# Designing a nanobody against antibiotic biosynthesis monooxygenase

The target is an antibiotic biosynthesis monooxygenase from Pseudomonadota, possibly one domain of it.

Target sequence: MAAGVILEVKAKPGTGDELVAFFRSILPETRAHDGCTSVETLRNSDDPDLVVVVEVWESREQYEKYLAWQRDRGTSARLIGRLAESPSIRHFELTDA

Starting nanobody, numbered sequentially rather than by an antibody scheme: EVQLVESGGGLVQPGRSLTLSCAASGFASDRDRDGWYRQAPGKQRELVAAIFEENTYLADSVKGRFTISRDNAKNSIYLQMNSLRPEDTALYYCARKRFMFLGGSITYWGQGTQVTVSS

A model of the two together, with the target as the first chain:
């Protein structure tokens, strides 16, 4: 079953540009991985330090395998180190609406 | 509009090598993930290798034995298959997944090339 993921992250004050650049550097890896269907990075228009990554995967299992892979390589720690607060990850199923 | 034609399949003995080639025609995009899938009889199609920009993916079952590369000038994708095993026997498909803006993706498929590994 196709899986949606919304990752919401808040950069340390004034560092939103660096956070977007960080995603630009790692999301090509994500797009190469098995099961990745789409990845879009959105920046809040009213708060430039708030970034949302919207993802679609063929399955939640594939997403979780990818996330574990990035955690094991230290990528997750590098992301967390750029944030003012803990990241929010929410999981969804796609509907036909 | 995107057409993919695979070549290079055949019958080989275990331990030997093959190179699969995929000639793409039509529009290419910097949002294309190119890859090789395989399907053995009675099994689901699985992604074997993929490349997006400079980043590659290899399935665990082929890591260390297979390599994917892309020649953008020739609009061509290659799978180098070393140390072939009987379990690599499958119909191999070239595929181009185009990541669309506003979510989603479209996948273009080749017709496949057979690789058979047996004594």
């Amino acid at each position: 079953m196709a899986a949606g993921v919304i990752l919401e992250v808040k950069a340390k004050p004034g560092t939103g540009d660096e956070l977007v650049a960080f995603f630009r550097s790692i999301l090509p890896e994500t797009r190469a991985h098995d099961g990745c269907t789409s990845v879009e990075t959105l920046r809040n228009s009213d708060d430039p330090d708030l970034v949302v990554v919207v993802e679609v995967w063929e399955s939640r299992e594939q997403y979780e395998k990818y996330l574990a892979w990035q955690r094991d390589r230290g990528t997750s720690a590098r992301l967390i180190g750029r944030l003012a607060e803990s990241p929010s990850i929410r999981h969804f199923e796609l509907t036909d609406a | 509009e995107v057409q993919l034609v695979e070549s290079g399949g055949g019958l080989v003995q275990p331990g030997r090598s093959l190179t699969l080639s995929c000639a793409a025609s039509g529009f290419a995009s910097d949002r294309d993930r190119d890859g090789w899938y395989r399907q053995a009889p009675g099994k689901q199609r699985e992604l074997v290798a993929a490349i997006f920009e400079e980043n590659t993916y290899l399935a665990d079952s082929v890591k260390g034995r297979f390599t994917i590369s892309r020649d953008n000038a020739k609009n061509s994708i290659y799978l180098q298959m070393n140390s072939l095993r009987p379990e690599d026997t499958a119909l191999y498909y070239c595929a181009r997944k185009r990541f669309m803006f506003l979510g989603g993706s479209i996948t273009y498929w080749g017709q496949g090339t057979q690789v058979t590994v047996s004594s």

All structures and binding effects here, however plausible, are computed rather than measured.

## CDR3 and CDR1

Round 1: What does S105Y do? In the starting design, the initial reference, binder S105 hydrogen-bonds to the backbone of target T37.

Result: The mutation is expected to hurt greatly, and no reliable binding pose emerges. Tyrosine may be too bulky for a site where serine approaches the target backbone closely.

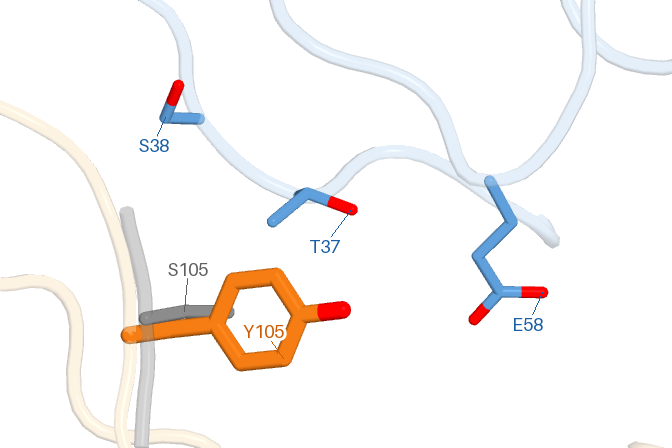
S105Y overlaid on the earlier pose, with the old side chain gray, the new one orange and target T37, S38 and E58 blue. Dashes in these pictures mark polar contacts in a single prediction; only those that persist from model to model count as bonds in the text.

Round 2: How does R33K fare? Binder R33, in CDR1, rests against target A32 and hydrogen-bonds to the backbone of target H33.

Result: Little change is expected, so the reference stays. Lysine keeps both contacts and adds packing and a backbone hydrogen bond with target R31, while binder K97 loses its bond to target C36. These changes may cancel.

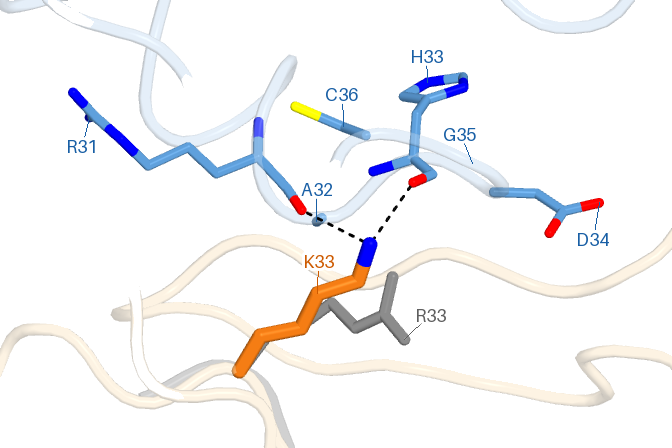
R33K beside target R31, A32 and H33.

Round 3: What follows from R31L? Binder R31, also in CDR1, forms a salt bridge with target E40 but lies near the like charge of target R31.

Result: Leucine is expected to hurt. It makes no lasting target contact, although binder L102 gains a backbone hydrogen bond to target E40. The salt bridge probably outweighs the nearby repulsion.

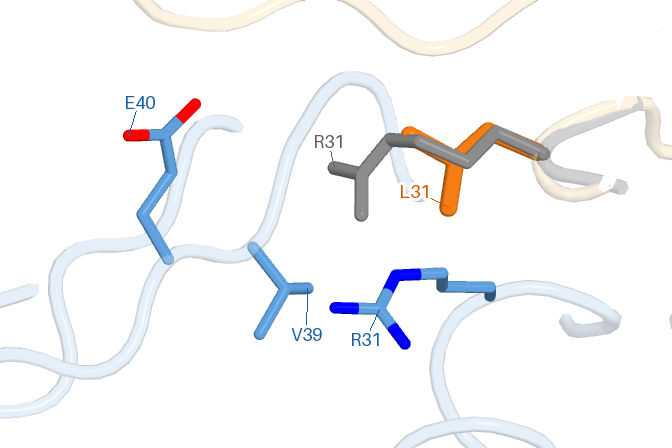
R31L beside target R31, V39 and E40.

Round 4: What about R31D/L102E? Binder R31 pairs with target E40, which L102 in CDR3 only grazes.

Result: Together they are expected to hurt badly, leaving the nanobody's placement uncertain. Two new acids near target E40 may be repelled, but neither mutation can be blamed alone.

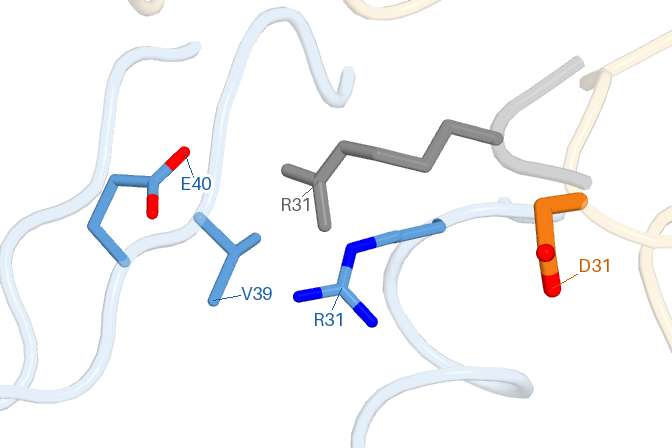
R31D overlaid on the earlier pose, near target R31, V39 and E40.

## CDR2 and CDR1 along the target helix

Round 5: What does D32Q/N55A do? Binder D32 has no consistent target contact, while N55 in CDR2 lies against target P28 and E29.

Result: The pair is expected to help and becomes the reference. A55 keeps the same partners, binder Y57 gains contact with target A32, and binder K97 loses its salt bridge to target E58. Alanine may let CDR2 settle closer to the helix, though this round cannot separate the mutations.

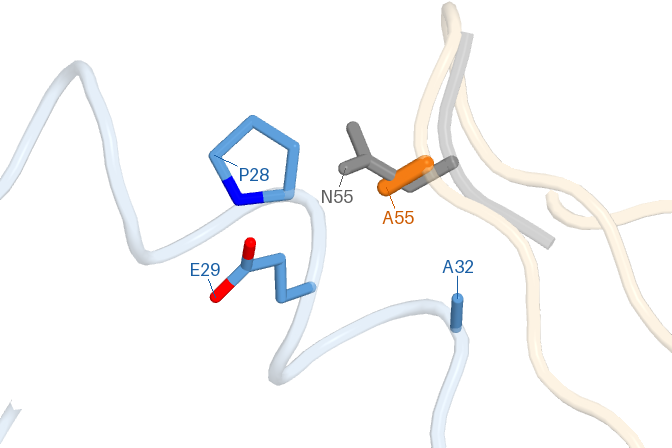
N55A beside target P28, E29 and A32.

Round 6: How does A55Y fare? Binder A55 sets its methyl group against target P28 and E29.

Result: Tyrosine is expected to hurt severely. No dependable pose is found, plausibly because the ring cannot fit so near the helix.

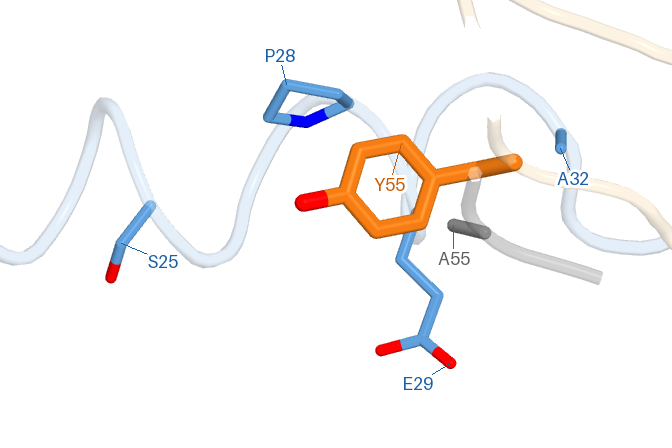
A55Y beside target S25, P28, E29 and A32.

Round 7: What happens with R33P? Binder R33 touches target A32 and bonds to the backbone of target H33.

Result: This is expected to hurt greatly, with no convincing complex predicted. Proline cannot donate that hydrogen bond and may also distort CDR1.

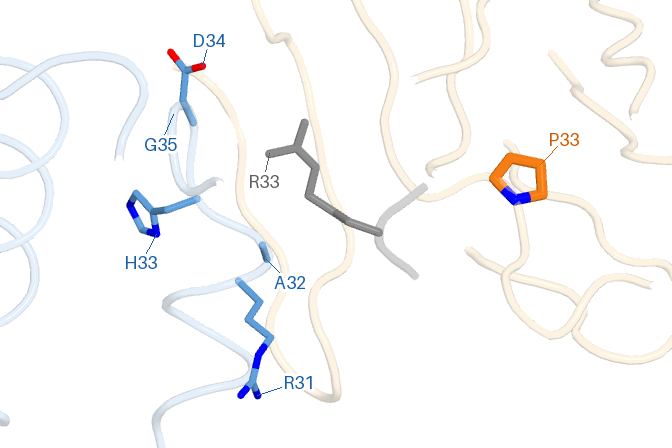
R33P overlaid on the earlier pose, near target A32, H33 and D34.

Round 8: What does A55N do? It restores the binder's original residue against target P28 and E29 while retaining Q32.

Result: The reversal is expected to hurt substantially. Asparagine touches the same residues, but binder Y57 loses target A32. This isolates a benefit from alanine and suggests that its small size helps neighbouring residues pack.

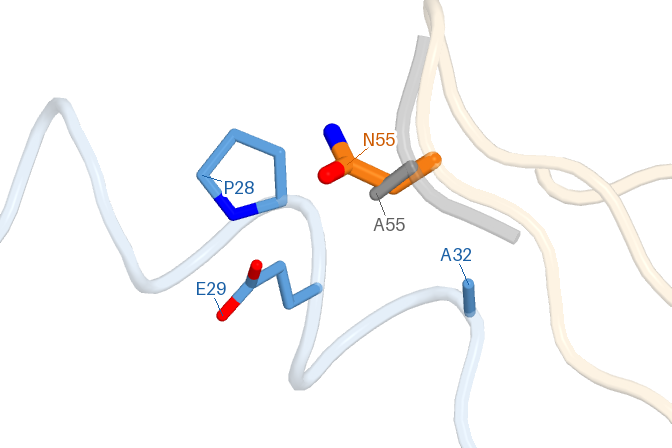
A55N beside target P28, E29 and A32.

Round 9: What about F52E? The ring of binder F52, in CDR2, lies across target P28, R31 and A32.

Result: Glutamate is expected to hurt badly, and the pose becomes uncertain. Any attraction to target R31 apparently cannot replace the ring's broad packing surface.

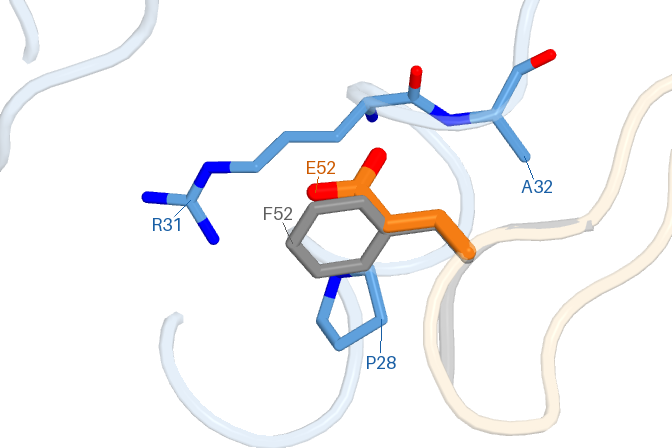
F52E overlaid on the earlier pose, near target P28, R31 and A32.

Round 10: How does F52Y fare? It adds a hydroxyl to the binder ring covering target P28, R31 and A32.

Result: The mutation is expected to help, and Y52 joins the reference. Its partners are unchanged, so the contacts do not explain the gain. The hydroxyl may suit the partly polar surroundings.

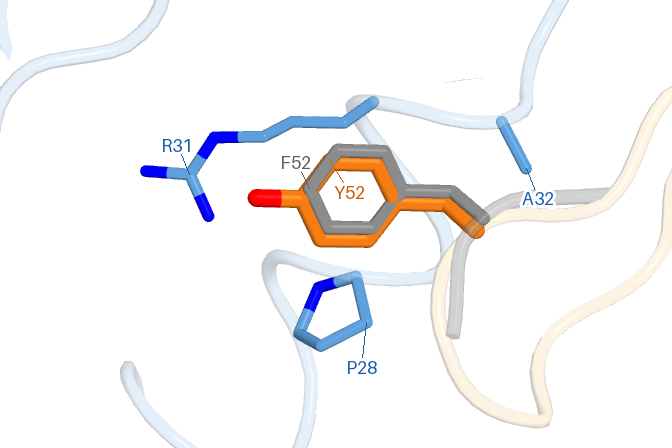
F52Y beside target P28, R31 and A32.

Round 11: What follows from Y52Q/Y57F? Binder Y52 covers target P28, R31 and A32, while binder Y57 meets target A32, H33 and D34.

Result: The combination is expected to hurt greatly and yields no trustworthy pose. Losing the ring at 52 is a plausible cause, as with F52E, but this round does not isolate it.

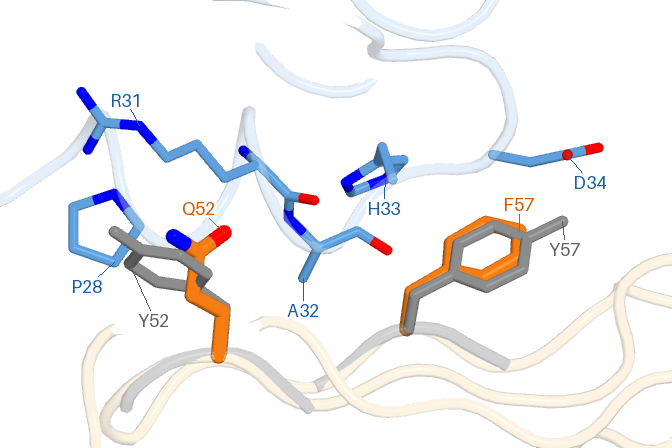
Y52Q/Y57F overlaid on the earlier pose, near target P28, R31, A32, H33 and D34.

## The loops facing the target strand

Round 12: What does R31F/F99W do? Binder R31 pairs with target E40 and, in this reference, bonds to the backbone of target V39. Binder F99, in CDR3, nestles against target R31, C36, T37 and S38.

Result: These mutations are expected to hurt severely. W99 keeps the same partners, but F31 finds no stable contact. Binder D60 also loses its salt bridge to target K65, and binder S105 its bond to target T37. The nanobody may have shifted, and either mutation could be responsible.

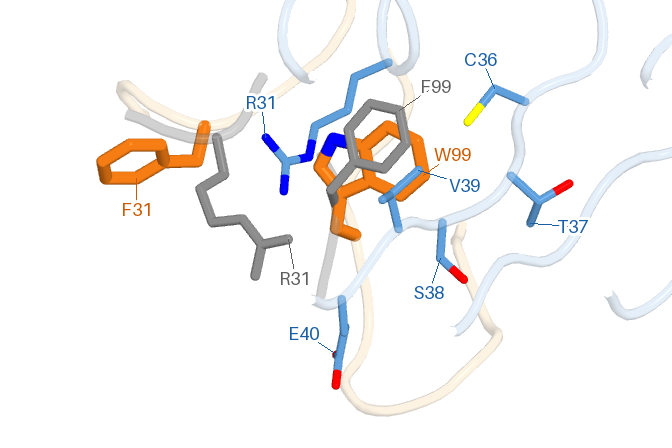
R31F/F99W beside target R31 and C36 through E40.

Round 13: What happens with F101G? Binder F101, in CDR3, only brushes target E40.

Result: Glycine is expected to help and is carried forward in the reference. Its backbone hydrogen-bonds to target S38, and binder L102 now reaches target V54. Trading a little-used ring for flexibility probably lets the loop lie closer to the strand.

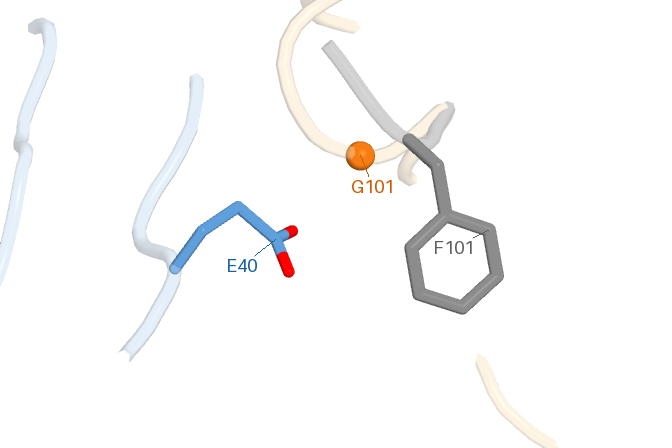
F101G beside target E40.

## Around target P28 to D34

Round 14: How does E53Q fare? Binder E53, in CDR2, leans on target P28.

Result: Predicted binding is about the same, and the reference keeps E53. Glutamine only skims target P28, suggesting that neither the charge nor close packing matters much here.

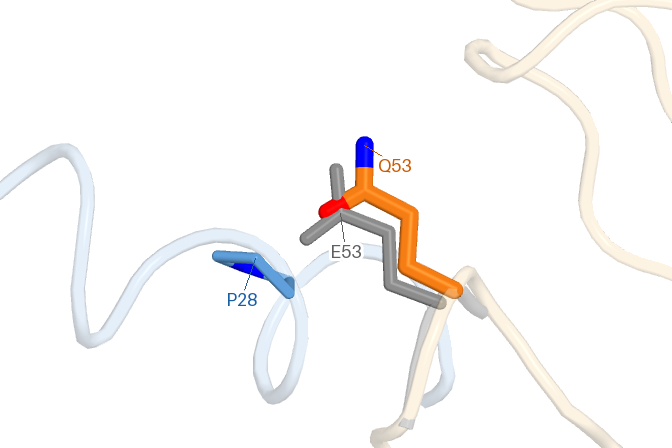
E53Q beside target P28.

Round 15: What about R33N? Binder R33 extends along target A32 to the backbone of target H33.

Result: Asparagine is expected to hurt greatly, with no reliable placement on the target. Since lysine is tolerated and proline is not, the position probably needs length, positive charge or both.

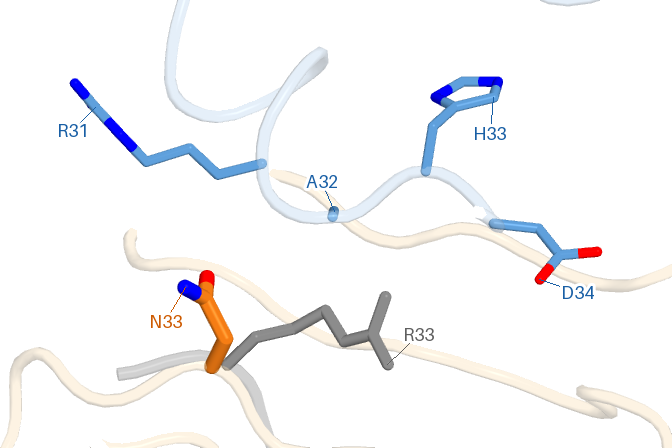
R33N overlaid on the earlier pose, near target R31, A32, H33 and D34.

Round 16: What does E53Q/Y57F do? Binder E53 touches target P28, and binder Y57 spans target A32, H33 and D34.

Result: The pair is expected to be neutral, so the reference stands. Q53 again only grazes target P28, while F57 keeps the tyrosine's partners. The hydroxyl at 57 seems dispensable, which points to Y52Q as the likelier problem in round 11.

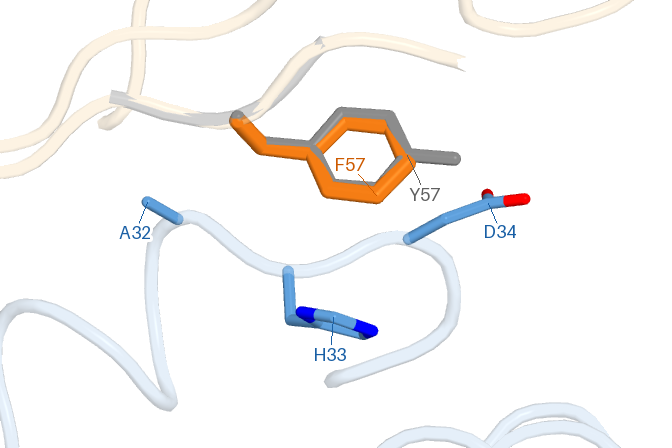
Y57F beside target A32, H33 and D34.

## The whole interface

The best design carries D32Q/F52Y/N55A/F101G. Together these mutations are expected to help greatly relative to the start, and the interface is predicted with confidence.

Final sequence: EVQLVESGGGLVQPGRSLTLSCAASGFASDRQRDGWYRQAPGKQRELVAAIYEEATYLADSVKGRFTISRDNAKNSIYLQMNSLRPEDTALYYCARKRFMGLGGSITYWGQGTQVTVSS

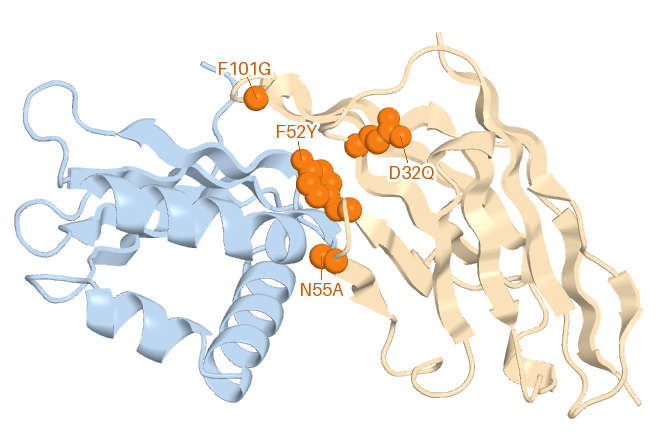
The final complex, with the target pale blue, the binder pale orange and side chains that differ from the start as orange spheres.

Along the target's P28 to D34 stretch, the predictions favor an aromatic ring at binder position 52, preferably tyrosine, a small alanine at 55, and tyrosine or phenylalanine at 57. They also favor a long, positive side chain at binder position 33, while 53 accepts glutamate or glutamine.

Along the target strand, they favor binder R31 to pair with target E40, glycine at 101 for a backbone bond to target S38, and a small hydrogen-bonding serine at 105. Binder F99 and L102 supply hydrophobic packing, though neither is varied alone.

The predictions argue against bulk at binder positions 55 and 105, short side chains at 33, losing the ring at 52, and giving up the salt bridge at 31.